Design review of a minibinder against a YqcC family protein

The starting design was a 74-residue minibinder of three helices, modelled against a YqcC family protein from Teredinibacter turnerae. The first two helices lay across a largely helical face of the target, while the third stayed clear. All structures and binding effects described here were computed, and none was measured in a laboratory.

Target sequence: MTDKNTQIASLLMDIEYELRTLGVWSSTPPTPEQLASTQPFCIDTMTFVEWTQFVFIPKMLFIVKNAAPLPEKCGVAPMAEEYFRGQQRDITGLLSTMNKLDEVLSAT

Starting binder sequence: MRRRRRKRELLRQLRDMMELYRLLMRAGDDEDLLRRARRLMRFYWREFVELFREDDDDEERREAEEFFEFLFNR

This is the structural model for those sequences.
Amino acid sequence: MTDKNTQIASLLMDIEYELRTLGVWSSTPPTPEQLASTQPFCIDTMTFVEWTQFVFIPKMLFIVKNAAPLPEKCGVAPMAEEYFRGQQRDITGLLSTMNKLDEVLSAT
Amino acid sequence: MRRRRRKRELLRQLRDMMELYRLLMRAGDDEDLLRRARRLMRFYWREFVELFREDDDDEERREAEEFFEFLFNR
Repeated sequence: MTDKNTQIASLLMDIEYELRTLGVWSSTPPTPEQLASTQPFCIDTMTFVEWTQFVFIPKMLFIVKNAAPLPEKCGVAPMAEEYFRGQQRDITGLLSTMNKLDEVLSAT
Repeated sequence: MRRRRRKRELLRQLRDMMELYRLLMRAGDDEDLLRRARRLMRFYWREFVELFREDDDDEERREAEEFFEFLFNR
């Protein structure tokens, strides 16, 4: 229904593409125990990119598909910037996409 | 049985992508959407070729092939 949900869905597709292009997309899903983490970003059981792939994207797709309440703030772009700091990867596309997502979620 | 888990994960990802594609189709802009879906499907195709042997004859293989035919033949 909302233009916001359409924007989010489109950005989710692009985030997957950027992660796959960076070579960090995993074919091995986390265990139920890893997914049961109570820490922010599952920092104790998985990497930020694994969290993005297996927790964040599926959750956001569920929210958009079912018109559930959207989170008001996300902060994934800063997390990506910190995760890739010092790595020899060009994350310009990923950061651009994640900044757009953070902006969409911050807009009331 | 790492290969079997990877097959199931690939199918889950393909189903999710199809749902996302259908949602975005309703918003209109078929050419840009199709281009973006196809560039992702190349990654899925590489994994499909790795995981499904030529002689595999199961429902999972056929389901995956339907997704590829749908998007690559449009």

On binder helix 1, Met17, Leu20 and Leu24 covered a patch formed by the target's Ala9, Ser10, Met13 and Leu61, and Glu19 paired with target Lys65. On helix 2, Arg36 and Arg39 formed salt bridges to target Asp14, while Leu40, Phe43 and Tyr44 lay along the target's Glu16, Tyr17 and Arg20. Each mutant was built from the best design so far, called the parent, and compared with it. All edits were in the binder.

The mutant p.Leu24Val/p.Arg39His/p.Glu47Phe gave a large predicted loss. Val24, on helix 1, still touched the target's Ala9 and Ser10. On helix 2, His39 stayed against target Tyr17 but lost the salt bridge to Asp14, and Phe47 met target Ser27. Histidine is shorter than arginine and mostly uncharged, so the missing ion pair may have contributed, although the three edits could not be separated.

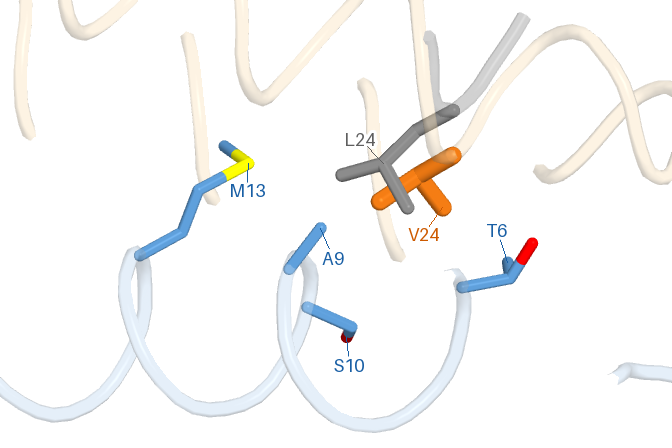
The p.Leu24Val edit beside target Thr6, Ala9, Ser10 and Met13, with the old side chain in gray, the new one in orange and target residues in blue. Dashes in these pictures mark polar contacts in a single prediction; only those that persist from model to model count as bonds in the text.

The calculation strongly disfavored p.Glu9Lys/p.Gln13Tyr/p.Leu23Met, all on helix 1. Glu9 had rested on the target's Pro29 and Phe54, whereas Lys9 only grazed the proline. Tyr13 exchanged a hydrogen bond to target Arg20 and contact with Trp25 for a hydrogen bond to Glu16. Met23 kept the leucine's contact with target Val64. The charge reversal and the bulky ring may have loosened this end of the helix.

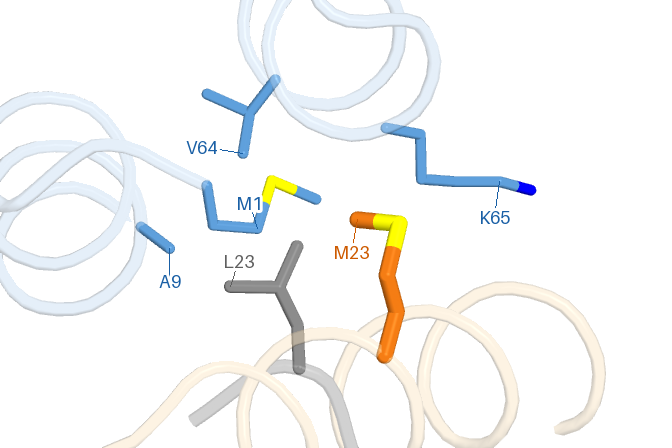
The p.Leu23Met edit with target Met1, Ala9, Val64 and Lys65.

With p.Gln13Ser/p.Asp16Ser/p.Arg53Glu came a predicted gain. Ser13 preserved the hydrogen bond to target Arg20 while giving up Trp25, Ser16 drew back from target Leu61, and loop position 53 had no lasting contact before or after. Smaller side chains may have let helix 1 settle more closely, since binder Glu9, Glu19 and Leu20 newly reached the target's Ser27, Leu61 and Leu12, respectively. All three edits were carried forward in the new parent.

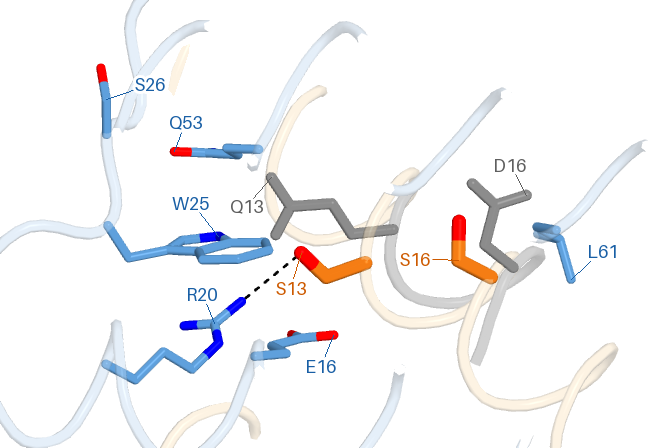
The p.Gln13Ser and p.Asp16Ser edits with target Glu16, Arg20, Trp25, Ser26, Gln53 and Leu61.

The combination p.Ser16Tyr/p.Glu19Thr/p.Glu47Met was predicted to be strongly deleterious, and the binder could not be placed reliably. In the parent, Glu19 and Glu47 had formed salt bridges with the target's Lys65 and Arg20. Neither replacement carried a charge, and tyrosine added bulk near target Leu61, so lost pairing and crowding were both plausible causes.

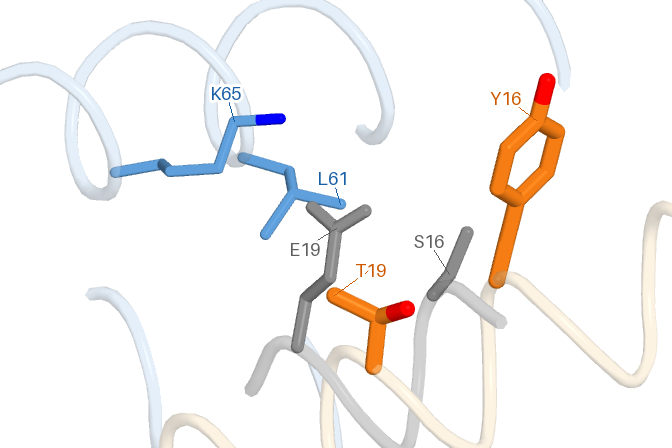
The p.Ser16Tyr and p.Glu19Thr edits laid onto the parent's pose, near target Leu61 and Lys65.

For p.Leu40Met/p.Asp58Glu, the predicted loss was large, and no dependable binding arrangement emerged. Leu40 had sat centrally against the target's Met13, Glu16 and Tyr17, while Asp58 lay away from the interface on helix 3. Both substitutions were conservative, and the parent's contacts did not explain so severe a result.

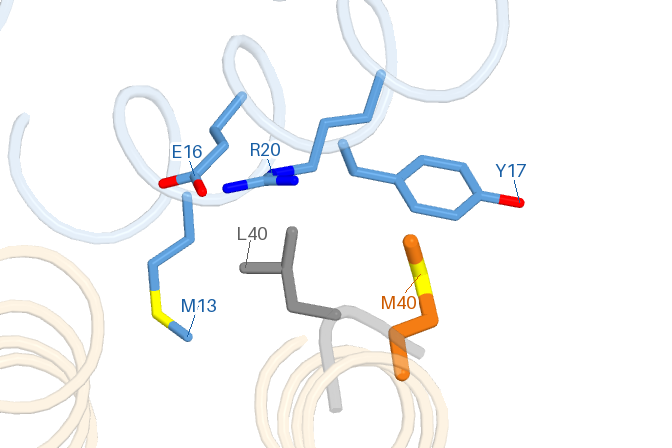
The p.Leu40Met edit overlaid on the parent's pose, with target Met13, Glu16, Tyr17 and Arg20.

The mutant p.Glu19Met/p.Arg42Tyr/p.Glu47Arg was heavily disfavored by the calculation, which left its position uncertain. It removed the acidic partners of target Lys65 and Arg20 and put a positive charge near the latter, which may have caused repulsion. Binder Arg42 had made no persistent contact.

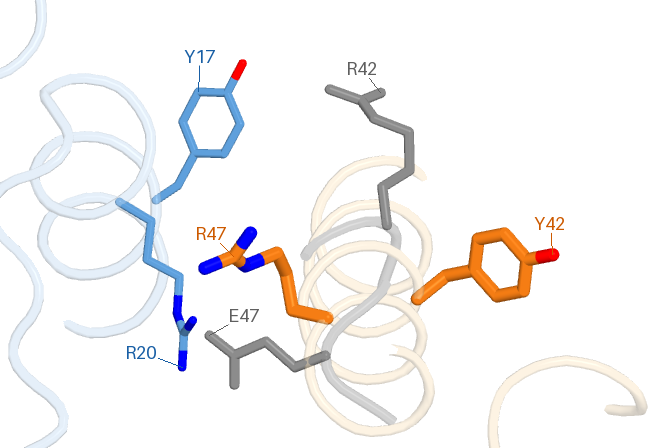
The p.Glu47Arg and p.Arg42Tyr edits laid onto the parent's pose, with target Tyr17 and Arg20.

Making p.Leu20Ala/p.Leu24Lys on helix 1 produced a large predicted loss. Leu20 had touched the target's Ala9, Leu12, Met13 and Leu61, but alanine reached only Met13. Leu24 had covered target Thr6, Ala9 and Ser10, while lysine found no stable partner. Shrinking one leucine and replacing the other with a charge probably stripped this patch of its hydrophobic cover.

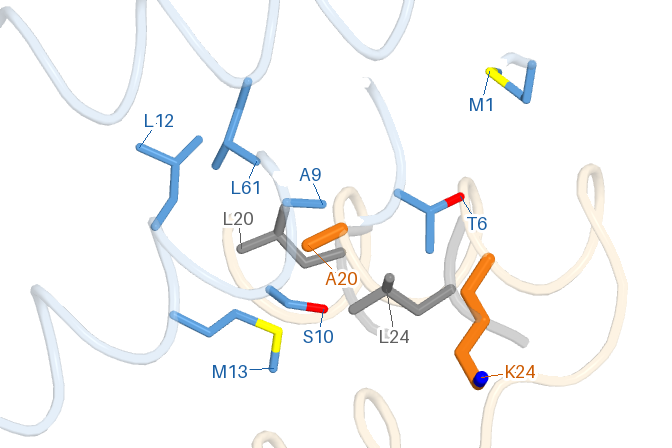
The p.Leu20Ala and p.Leu24Lys edits with target Met1, Thr6, Ala9, Ser10, Leu12, Met13 and Leu61.

The edits p.Glu9Asn/p.Met25Phe/p.Glu69Asp were predicted to be neutral. Asn9 kept the contacts with target Ser27 and Pro29, added Phe54, and hydrogen-bonded to the backbone of Ser26 and Ser27, as an amide readily can. Binder positions 25 and 69 stayed off the interface. The extra bonds brought no net advantage, and the parent was retained.

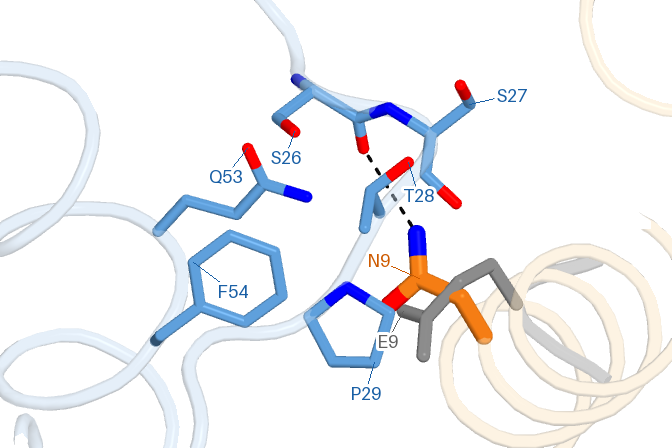
The p.Glu9Asn edit with target Ser26, Ser27, Thr28, Pro29, Gln53 and Phe54.

The set p.Ser16Lys/p.Arg36Lys/p.Ala37Ile led to a steep predicted loss. Lys36 still paired with target Asp14 and hydrogen-bonded to Ser10, but lost the arginine's contact with Met13, which binder Ile37 now touched. Lys16 found no partner, and binder Ser13 lost its bond to target Arg20. A positive charge near target Lys65 or extra bulk at binder position 37 may have disturbed the fit.

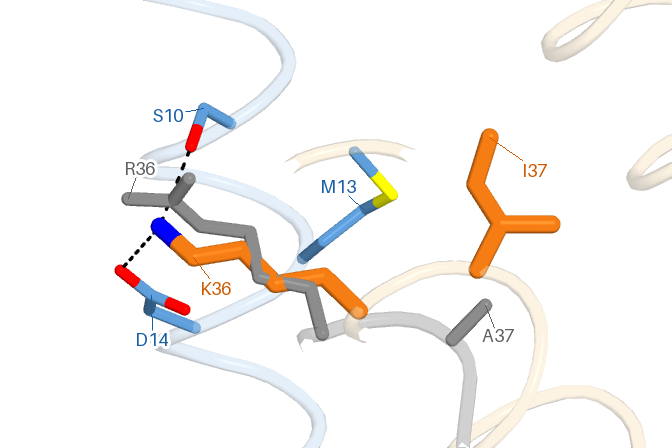
The p.Arg36Lys and p.Ala37Ile edits with target Ser10, Met13 and Asp14.

The pair p.Met17Tyr/p.Arg36Lys was predicted to be beneficial. On helix 1, Met17 had only brushed target Met13. The tyrosine lay against the target's Met13, Glu16 and Leu61 and hydrogen-bonded to Glu16, suiting a site that offered both nonpolar surface and a carboxylate. Lys36 maintained the links to target Ser10, Met13 and Asp14. The binder also shifted, so that its Ser16 hydrogen-bonded to target Lys65 and its Leu20 reached Met1, while its Ser13 let go of Arg20. Neither edit was tested alone, and both were carried forward in the new parent.

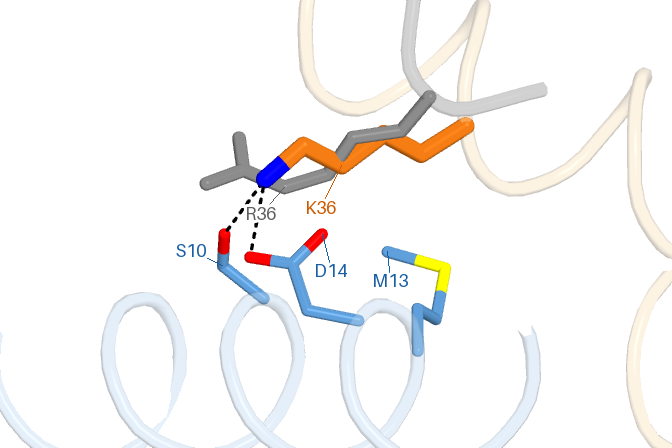
The p.Arg36Lys edit with target Ser10, Met13 and Asp14.

A large predicted loss followed p.Tyr44Asn/p.Glu47Asp/p.Glu69Asp. Tyr44, on helix 2, had hydrogen-bonded to both Glu16 and Arg20 of the target, but the shorter asparagine held only Arg20. Neither aspartate made a lasting contact. The binder moved, and its Ser16 lost the bonds to target Lys65, suggesting that the tyrosine's reach had helped hold it in register.

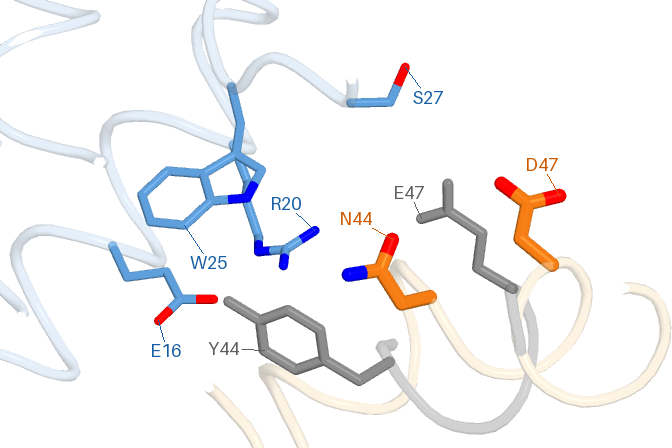
The p.Tyr44Asn and p.Glu47Asp edits with target Glu16, Arg20, Trp25 and Ser27.

The mutant p.Glu47Asp/p.Asp57Leu was strongly disfavored by the calculation. Glu47 had only skimmed target Ser27, whereas Asp47 formed a salt bridge with Arg20. Loop position 57 remained off the target. Elsewhere, binder Ser16 lost target Lys65 and binder Leu20 lost Met1. The local contacts did not account for the result, though a leucine in the loop may have altered how the helices sat.

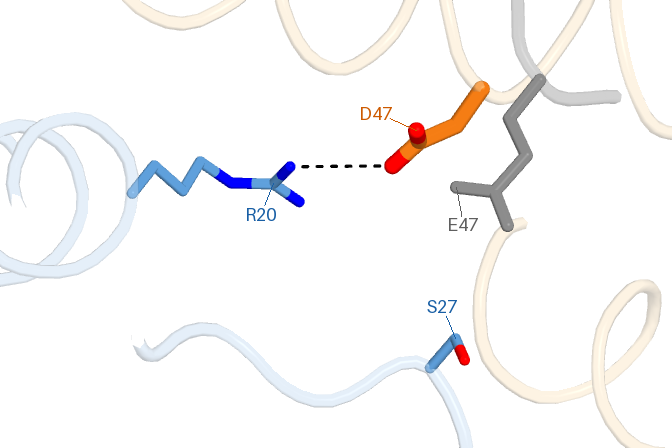
The p.Glu47Asp edit with target Arg20 and Ser27.

Introducing p.Leu23Glu/p.Arg61Ala was predicted to be highly deleterious. Leu23, on helix 1, had rested against the target's Met1 and Lys65. Glutamate engaged neither, despite its opposite charge to the lysine, which suggested that the site called for nonpolar packing. Binder position 61 made no contact in either form, although an effect on the fold remained possible.

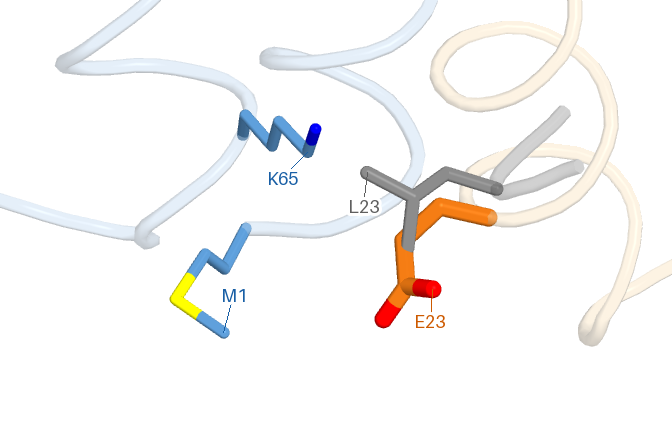
The p.Leu23Glu edit with target Met1 and Lys65.

The mutant p.Arg8Glu/p.Glu9Asn/p.Leu40Met gave essentially no predicted change, and the parent was kept. Position 8 stayed clear of the target, Asn9 remained on target Pro29, and Met40 reproduced the leucine's contacts with the target's Met13, Glu16 and Tyr17. Methionine could therefore fit in this background, so the earlier loss with p.Leu40Met/p.Asp58Glu did not establish a strict need for leucine.

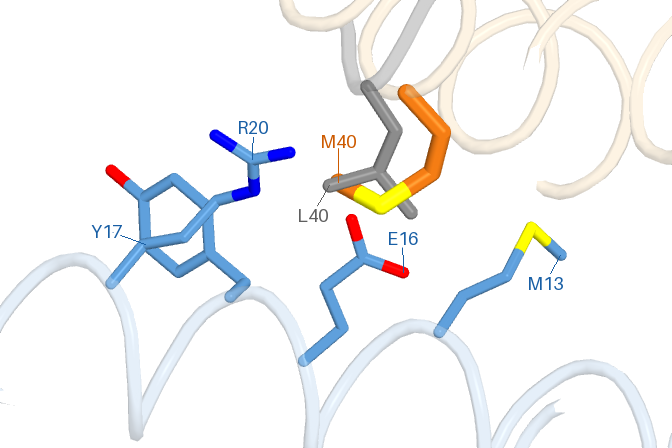
The p.Leu40Met edit with target Met13, Glu16, Tyr17 and Arg20.

For p.Glu9Met/p.Lys36Gly/p.Ala37Phe, the outcome was a predicted loss. Met9 stayed on target Pro29, but Gly36 gave up every link to the target's Ser10, Met13 and Asp14, and glycine also tends to destabilize helices. Binder Phe37 touched Met13 and binder Arg39 paired with Asp14, which may have compensated in part.

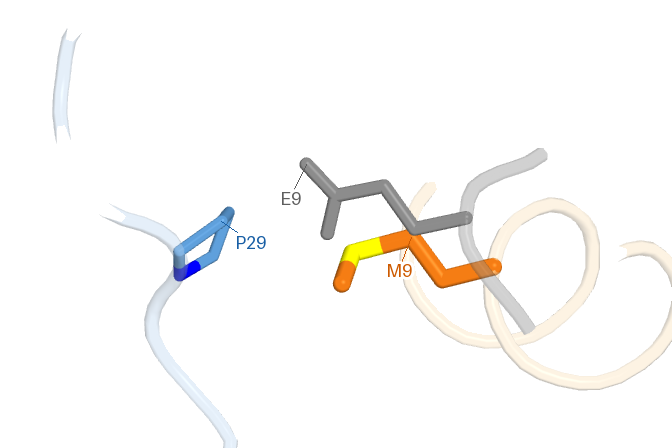
The p.Glu9Met edit with target Pro29.

The calculation went heavily against p.Arg6His/p.Leu33Gln/p.Lys36Phe and yielded no trustworthy placement. In the parent, Arg6 had touched target Ser27 and Leu33 had touched Ser10. Phenylalanine could supply neither the lysine's hydrogen bond to target Ser10 nor its salt bridge to Asp14, a possible reason among the three changes.

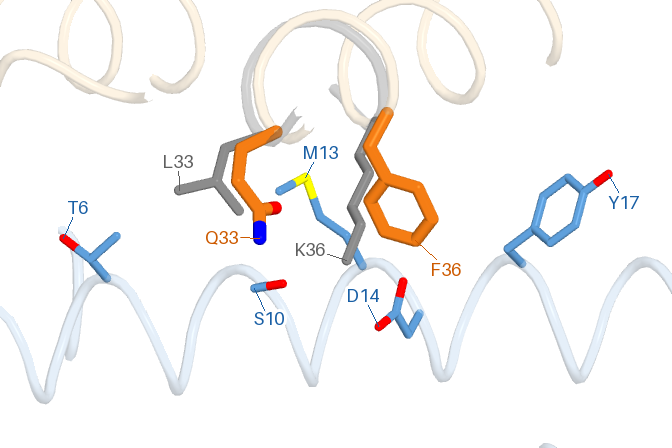
The p.Lys36Phe and p.Leu33Gln edits overlaid on the parent's pose, with target Thr6, Ser10, Met13, Asp14 and Tyr17.

The pair p.Met1Ser/p.Glu47Asp was predicted to be neutral and was not carried forward. The binder's first residue lay off the interface, and Asp47 merely lost a faint contact with target Ser27. This tolerance suggested that the two earlier losses involving p.Glu47Asp owed more to the accompanying edits.

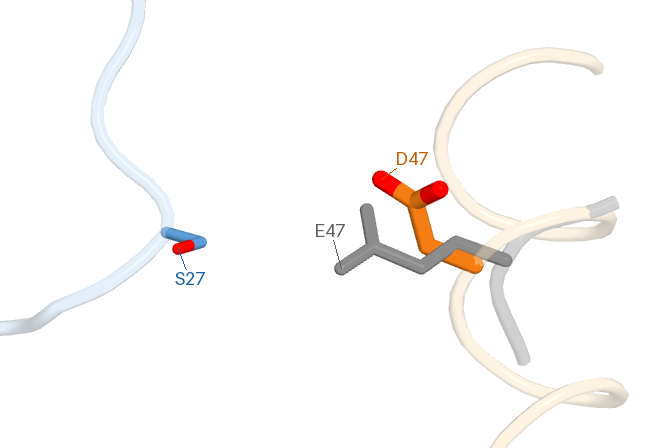
The p.Glu47Asp edit with target Ser27.

With p.Glu9Met/p.Leu23Val/p.Phe43Trp, the predicted loss was large. Met9 kept target Pro29, and Trp43 lay on the target's Tyr17 and Arg20 as phenylalanine had. The shorter Val23 lost target Met1 and scarcely reached Lys65, which also slipped away from binder Ser16 and Glu19. Reduced reach at position 23 or the larger ring at 43 may have unseated that edge.

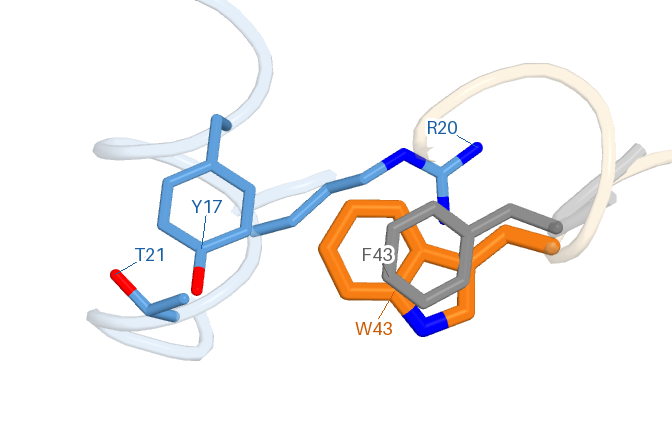
The p.Phe43Trp edit with target Tyr17, Arg20 and Thr21.

The mutant p.Glu9Phe/p.Leu33Ser/p.Lys36Thr was predicted to be strongly deleterious. Phe9 added contact with target Phe54, and Ser33 replaced nonpolar contact with a hydrogen bond to target Ser10. Thr36 touched only target Met13, being too short and uncharged to replace the lysine's pairing with Asp14. The new contacts apparently did not make up for those surrendered.

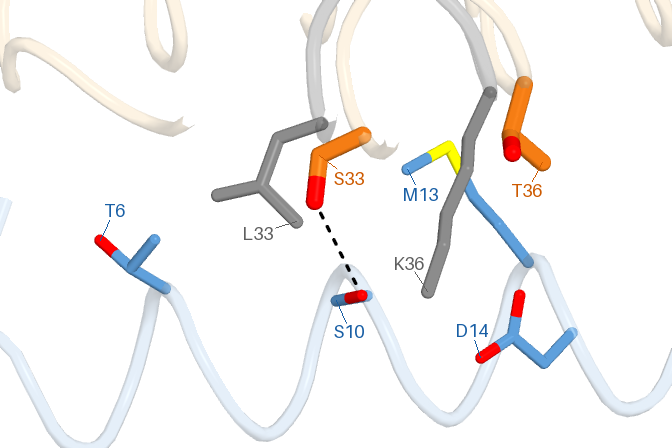
The p.Lys36Thr and p.Leu33Ser edits with target Thr6, Ser10, Met13 and Asp14.

The best design overall was p.Gln13Ser/p.Asp16Ser/p.Met17Tyr/p.Arg36Lys/p.Arg53Glu. It represented a large predicted gain over the start, and its interface was modelled with confidence.

Final binder sequence: MRRRRRKRELLRSLRSYMELYRLLMRAGDDEDLLRKARRLMRFYWREFVELFEEDDDDEERREAEEFFEFLFNR

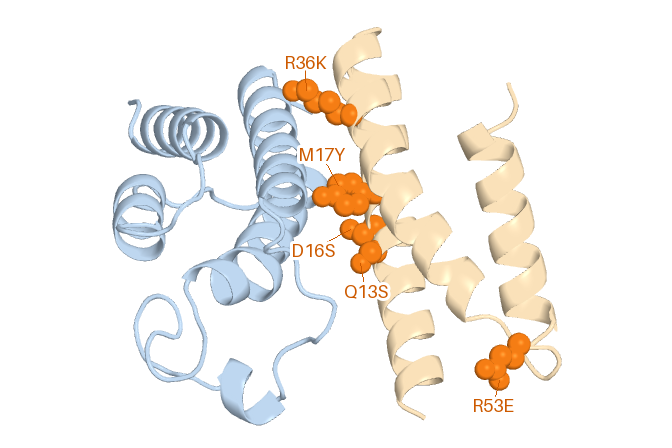
The whole final complex, with the target in pale blue, the binder in pale orange and side chains that differ from the start as orange spheres.

The predictions favored a hydrophobic center bordered by polar partners, though grouped edits left individual contributions uncertain. On binder helix 1, this meant leucines at 20, 23 and 24 covering the target's Met1, Ala9, Met13 and Lys65, and a tyrosine at 17 that both packed and hydrogen-bonded to target Glu16. Serines at 13 and 16 and a glutamate at 19 completed the helix, the latter two engaging target Lys65. On helix 2, the favored pattern was leucine at 33 against target Ser10, a long positive side chain at 36 for Asp14, leucine or in one background methionine at 40, phenylalanine at 43 on target Tyr17 and Arg20, and tyrosine at 44 bridging Glu16 and Arg20.

The calculation tolerated asparagine at binder position 9 and aspartate at 47. It disfavored mutants that shortened or charged the helix 1 leucines, placed large residues at 13, 16 or 37, removed the charge at 19 or 36, or shortened Tyr44. An added hydrogen bond or salt bridge at the rim was not enough for a predicted gain.